# Reading a minibinder interface on glutaredoxin arsenate reductase

The binder covers a patch of glutaredoxin arsenate reductase where a strand and its adjoining loops lie beside a helix, mixing aromatic and aliphatic side chains with charged ones. All structures and binding effects here are computed estimates, untested by experiment.

Target sequence: MNTLKPRILILCTGNSCRSHLAEGILRDVAGDILDVSSAGSKPAGYVHPMAIEVMREIGIDVSGHRSKHLNEFLDGSVETVITVCGHADQACPVFPGRVNRHHWPFQDPAHASGTDEEVRAVFRRVRDEIRRVFTAYAEGRRDALKSVQSQTGSES

Starting binder, a 79-residue minibinder: MTIVELLDKLLKDKEYRELYKEMDKEVLKQYKKGDIFPDFSKEVLEKIDKFAKKKGIEDSSELLEDVNEVFRYYKKLNQ

The predicted pose of the binder on its target:
Amino acid sequence: MNTLKPRILILCTGNSCRSHLAEGILRDVAGDILDVSSAGSKPAGYVHPMAIEVMREIGIDVSGHRSKHLNEFLDGSVETVITVCGHADQACPVFPGRVNRHHWPFQDPAHASGTDEEVRAVFRRVRDEIRRVFTAYAEGRRDALKSVQSQTGSES
Amino acid sequence: MTIVELLDKLLKDKEYRELYKEMDKEVLKQYKKGDIFPDFSKEVLEKIDKFAKKKGIEDSSELLEDVNEVFRYYKKLNQ
């Protein structure tokens, strides 16, 4: 389709865990209306194996995701930047153009310690928290689209 | 404070529900003008700051501005 989907960029420093959980969830619930990506300022170079595991539990496959540097997204195409790690962990770069910005911090599950089951429980909790927030965000974006269409939308 | 910790507190706060109505009204007005980046009036920003101070969360004042994007639907999904 030639309709431009707003580009949503989800940022976290390492782009290995929280941002990929959020990317997978947001794309799953709203990929038909949003162009979803994630990146980091210091990419780890991999997606955390436990993140892949807990996402698979809810039917979302993020094993093909890449850990990417945010420099790939400085071309002016990003509509919204959502930072998902804490302020101390993230320097927020200047993106070109007029960009909507959200800072929505979540706990870092990669710092969990204990047995594999205890670590997995933390990943599941953070996954579920991210799911609640990003599903709510997606509902808002979807309803905004319906509002525009009901006002006699233009041909695109 | 994580965004979920804040949202869960706000779900239980009757004063926030009144503040949110004012924030939402301003956002909707901007959407009708075709402006998708909400800009709160000085009056609403002052009310947000007063609320944050009253609740002891003045360090989360920017987060309070940010959660308006999600609060309506977060409330719906979590009640």

Below, residues numbered 79 or higher are the target's, and lower numbers are the binder's. Each candidate is made from the current lead, initially the starting binder, and compared with it.

## I3W

Q: Is I3W a predicted gain, loss, or neutral change for binding?

A: A large loss. I3, in the first helix, packs against W104, F106 and V133 and shares a backbone hydrogen bond with P105. Tryptophan yields no reliable pose, perhaps because its rings overfill this hydrophobic site.

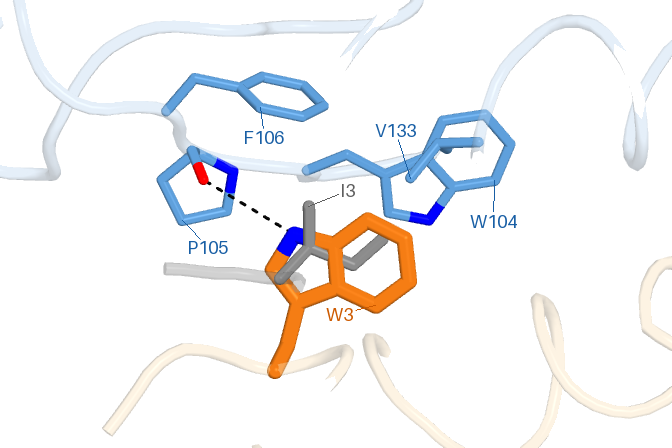
I3W beside W104, P105, F106 and V133, with the old side chain gray, the new one orange and target residues blue. Only one of the repeated predictions is pictured each time, with dashes for its possible hydrogen bonds; the text goes by what most predictions agree on, which may be fewer bonds.

## L7M, D35E, D66M and Y73L

Q: Is predicted binding preserved, improved, or reduced following these mutations?

A: Sharply reduced, with no dependable placement. L7 and D35 only graze the target, but D66 hydrogen-bonds to H102 and the H103 backbone, and Y73 to D143. Methionine and leucine cannot replace those bonds, though no single mutation can be blamed.

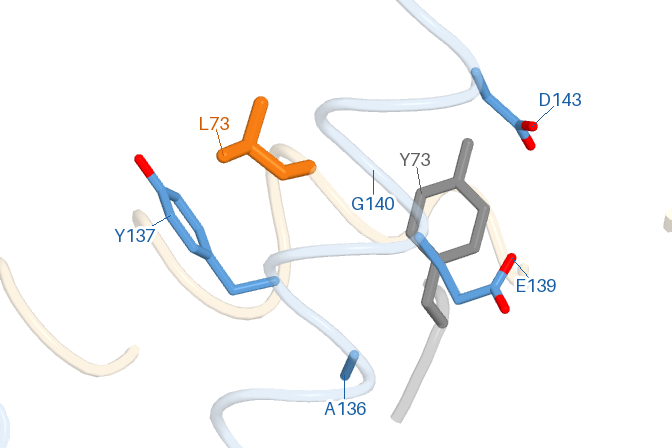
Y73L, overlaid on the lead's pose, near A136, E139, G140 and D143.

## V4L, E69Y, L77E and N78Q

Q: Rate this combination's predicted effect: helps, hurts, or neutral?

A: Hurts. L4 adds V133 to its contact with E129, but position 69 gives up firm packing on H102 and W104. E77 abandons leucine's contacts with T135 and A136, and Q78 loses the hydrogen bond to R132. Together, these losses may outweigh the addition.

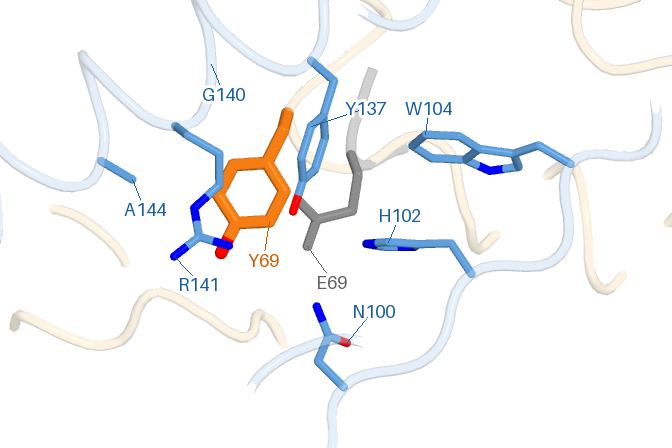
E69Y near N100, H102, W104 and Y137.

## Y74F

Q: Label the Y74F variant as a modelled gain, loss, or neutral.

A: A large loss, leaving no trustworthy pose. Y74, in the fourth helix, packs on R132 and V133 and hydrogen-bonds to R132. Removing its hydroxyl may matter in this setting, without meaning that the position always needs one.

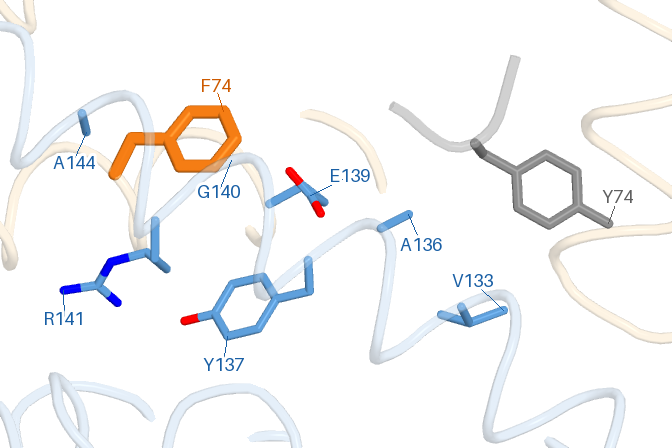
Y74F, overlaid on the lead's pose, near V133, A136 and Y137.

## V70F

Q: Is binding expected to be preserved, improved, or reduced following V70F?

A: Reduced. Phenylalanine keeps valine's contacts with W104 and Y137 and adds V133 and A136, while E69 loses H102. The ring may crowd its neighbors: touching more does not guarantee a better fit.

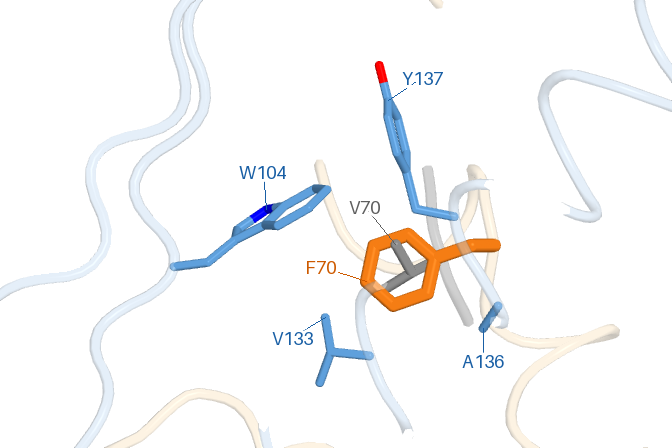
V70F among W104, V133, A136 and Y137.

## I3W, I36G, Y73A and Y74D

Q: Does this set help, hurt, or leave predicted binding unchanged?

A: It hurts badly, and no convincing complex forms. I3W is already damaging alone. The other mutations remove two interface rings and a side chain that brushes E79, at costs that cannot be separated.

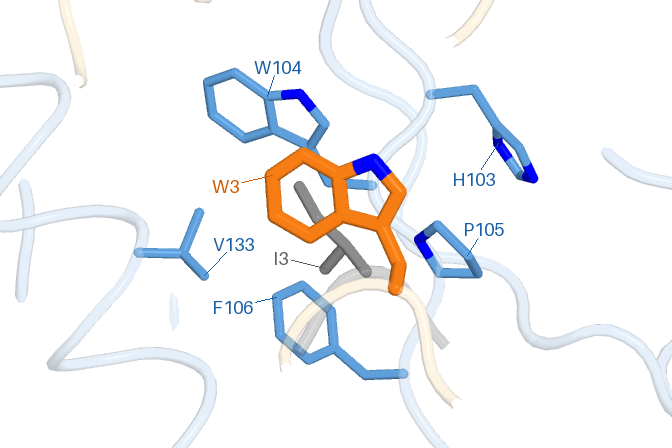
I3W near W104, P105, F106 and V133.

## E69Y

Q: On its own, is E69Y a predicted gain, loss, or neutral?

A: Neutral. Tyrosine retains packing on H102 and W104 and adds Y137, while D66 gains a hydrogen bond to W104. The ring seems tolerated but brings no clear benefit, so the lead stays.

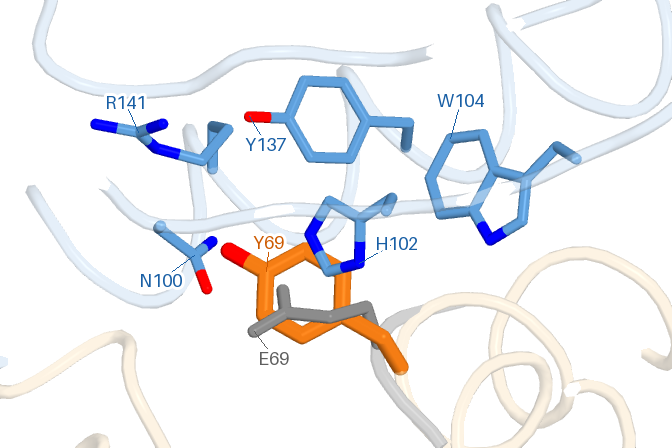
E69Y beside H102, W104 and Y137.

## N78Q

Q: Is modelled binding preserved, improved, or reduced following N78Q alone?

A: Preserved, and the lead stays. The longer amide trades a hydrogen bond to R132 for a glancing touch, so that bond appears dispensable. The earlier four-mutation setback involving E69Y and N78Q probably reflects V4L, L77E or the combination.

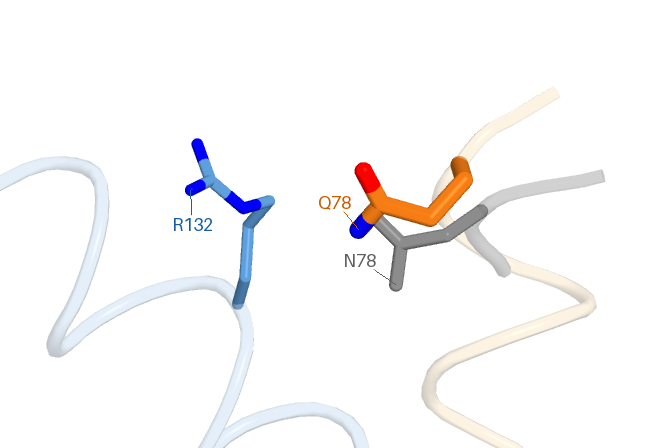
N78Q beside R132.

## F51Y

Q: Rate F51Y for predicted binding: helps, hurts, or neutral?

A: Helps, and this candidate becomes the current lead. Neither ring, in the third helix, contacts the target steadily. Elsewhere, E65 gains a backbone hydrogen bond to H102, D66 gains one to W104 and packs on H103, and I3 loses V133. The added hydroxyl may act indirectly, adjusting how the fourth helix sits.

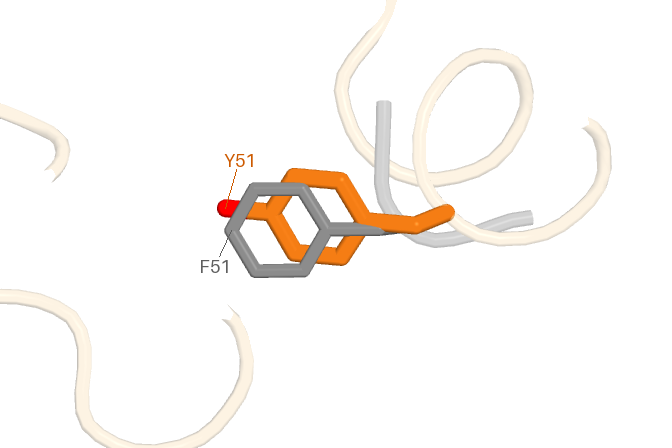
F51Y, with no target residue close enough to draw.

## V27Y

Q: Label V27Y as a predicted gain, loss, or neutral.

A: A large loss. Position 27, in the second helix, has no steady target contact before or after. Yet the I36–E79, E65–H102 and D66–H103 contacts weaken or vanish, suggesting that the bulky ring disturbs the binder's own packing.

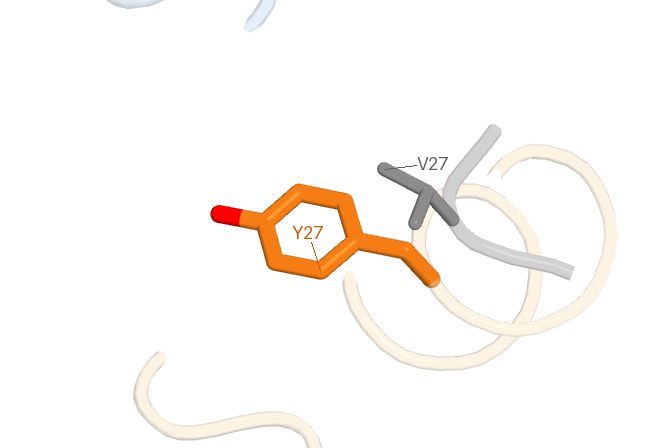
V27Y, with no target residue in drawing range.

## E15D

Q: Is predicted binding preserved, improved, or reduced following E15D?

A: Greatly reduced, without a reliable pose. E15 has no steady target contact, so the interface offers no explanation. Aspartate's poorer fit in helices is one possibility.

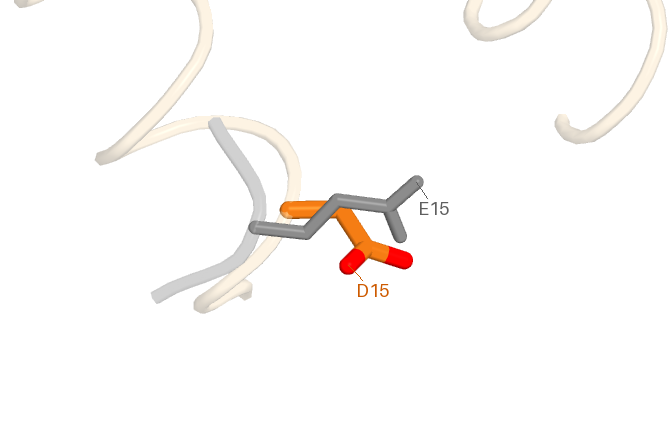
E15D, overlaid on the lead's pose, with no target residue nearby.

## D59E

Q: Is D59E expected to help, hurt, or be neutral?

A: To hurt. This loop position makes no lasting target contact with either acid. I3 regains V133, but the E65–H102 bond and D66 packing on H103 disappear, hinting that the loop helps position the fourth helix.

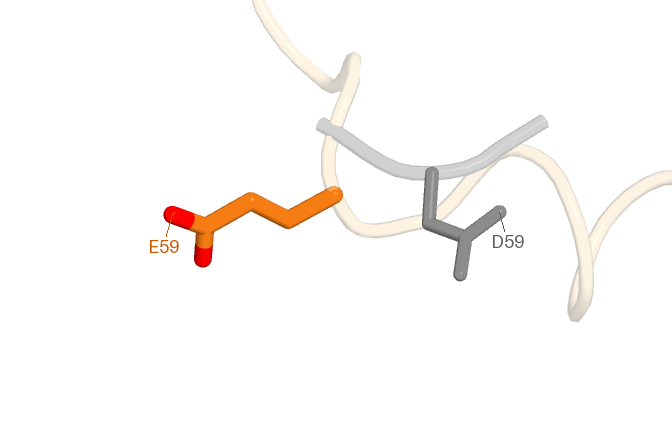
D59E, with the old binder overlaid on the new pose and no target residue nearby.

## K33H, F37T, V70N and Y73H

Q: Is this variant a modelled gain, loss, or neutral?

A: A large loss, with its placement left uncertain. K33 has no steady contact, but F37 rests on R98 and N100, V70 on W104 and Y137, and Y73 along the target helix. Making these three smaller or more polar plausibly erodes the packing, though their shares are unknown.

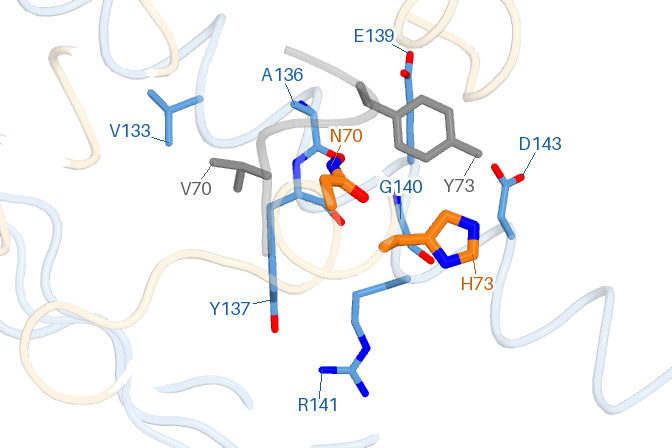
V70N and Y73H near V133, A136, Y137, E139 and D143.

## P38F

Q: Is computed binding preserved, improved, or reduced following P38F?

A: Strongly reduced. Neither residue holds a target contact, yet E65 loses its bond to H102, and D66 its bond and packing with H103. Proline's rigidity may maintain a useful loop shape.

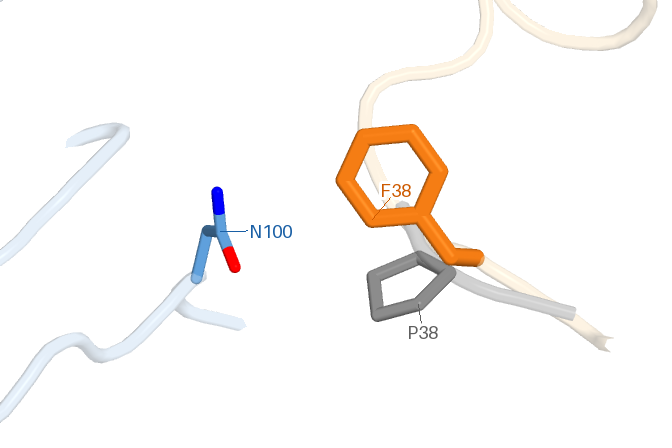
P38F near N100.

## L7Y

Q: Rate L7Y in the prediction: helps, hurts, or neutral?

A: Hurts severely, and no credible pose emerges. L7 only skims V133, so little direct contact is at stake. A larger, partly polar ring may fit poorly between the first helix and its surroundings.

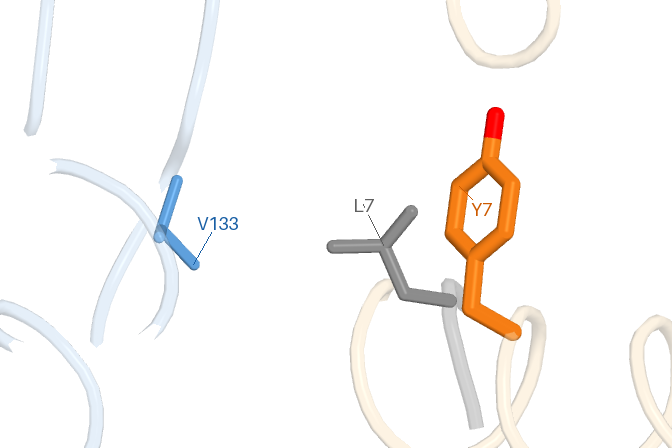
L7Y, overlaid on the lead's pose, near V133.

## L77F

Q: Label L77F as an expected gain, loss, or neutral.

A: Loss. Phenylalanine keeps T135 but exchanges A136 for E139. Although I3 recovers V133, the E65–H102 bond and the D66–H103 and E69–W104 packing are lost. Leucine may simply nest better against the small A136.

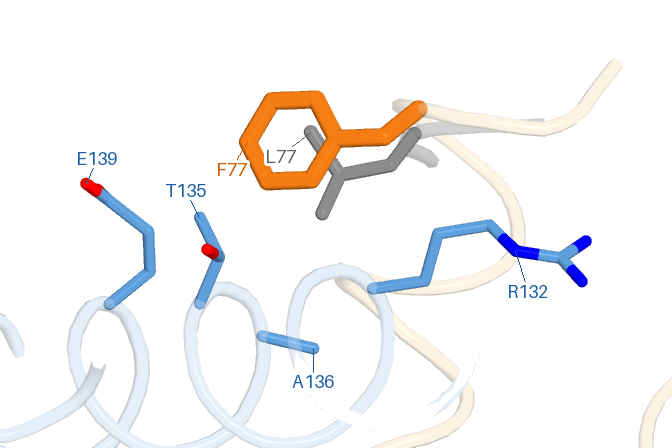
L77F near R132, T135, A136 and E139.

## L63I, D66S, E69D and Y74L

Q: Is predicted binding preserved, improved, or reduced following these fourth-helix mutations?

A: Improved, and all four join F51Y in the current lead. I63 reaches P105, where leucine had no steady contact. S66 keeps H102 and hydrogen-bonds to W104, letting go of H103. D69 shifts from H102 and W104 toward G140 and R141, keeping Y137, and L74 rests on A136 instead of bonding to R132.

Elsewhere, I3 regains V133, I36 meets N100 and D35 forms a salt bridge with R98, while E65 and Y73 lose hydrogen bonds. Smaller side chains may let the helix settle differently, but no one mutation can take the credit.

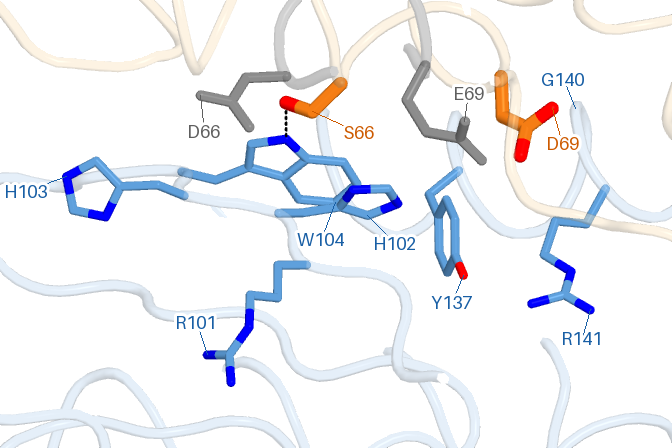
E69D and D66S near H102, W104, Y137, G140 and R141.

## I3T, D35Y, E62M and L74Q

Q: Rate this set for modelled binding: helps, hurts, or neutral?

A: Hurts greatly, with no dependable pose. T3 and Q74 put polar groups at hydrophobic contacts, Y35 cannot form the R98 salt bridge, and M62 cannot reproduce the hydrogen bond to H87. Any of these could contribute.

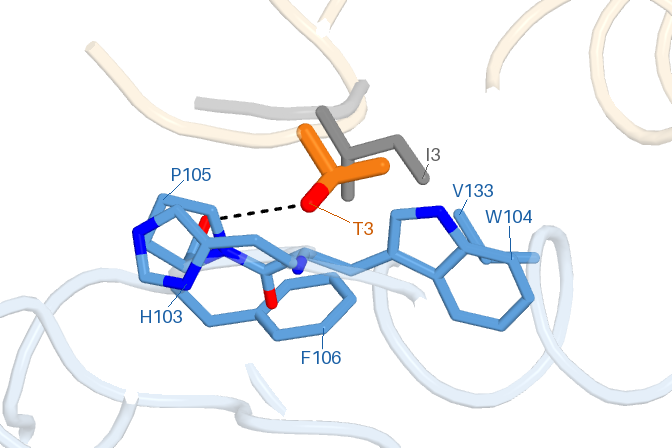
I3T near W104, P105, F106 and V133.

## S66E

Q: Is S66E a predicted gain, loss, or neutral?

A: A large loss. Glutamate still packs on H102 but swaps the W104 hydrogen bond for one to the H103 backbone. D69 loses Y137 and R141, and I36 loses N100. Since earlier leads accommodate aspartate here, length seems a likelier problem than charge alone.

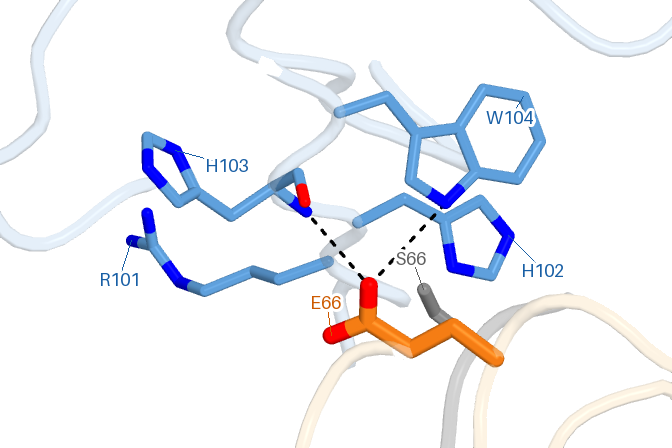
S66E beside R101, H102, H103 and W104.

## What the predictions favor

The best design carries F51Y, L63I, D66S, E69D and Y74L. It is predicted to bind far better than the starting binder, with a confidently modelled interface.

Final sequence: MTIVELLDKLLKDKEYRELYKEMDKEVLKQYKKGDIFPDFSKEVLEKIDKYAKKKGIEDSSEILESVNDVFRYLKKLNQ

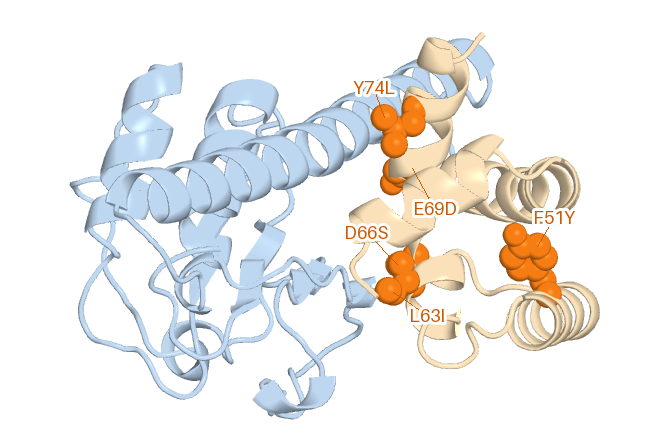
The final complex, with the target pale blue, the binder pale orange and the changed side chains as orange spheres.

The predictions favor moderately sized aliphatic side chains on the target's hydrophobic center: I3 against W104, P105, F106 and V133, and V70 against W104, V133 and Y137. I63 on P105 and L74 on A136 extend this packing, though they arrive only as part of a group. Short polar residues appear to suit position 66, by H102 and W104, and position 69 sits by R141 as aspartate, although it tolerates tyrosine in the starting binder.

Around this center, F37 covers R98 to N100, and Y73 lies on A136 and E139. Complementary charges line the rim, pairing D8 with R132, D35 with R98 and K76 with D143, while E62 hydrogen-bonds to H87.

The models disfavor the larger rings tried at 3, 7, 70 and 77, and glutamate at 66. Positions without steady target contact matter too: the predictions favor tyrosine at 51 and keeping E15, V27, P38 and D59, probably because they support the shape that presents the interface.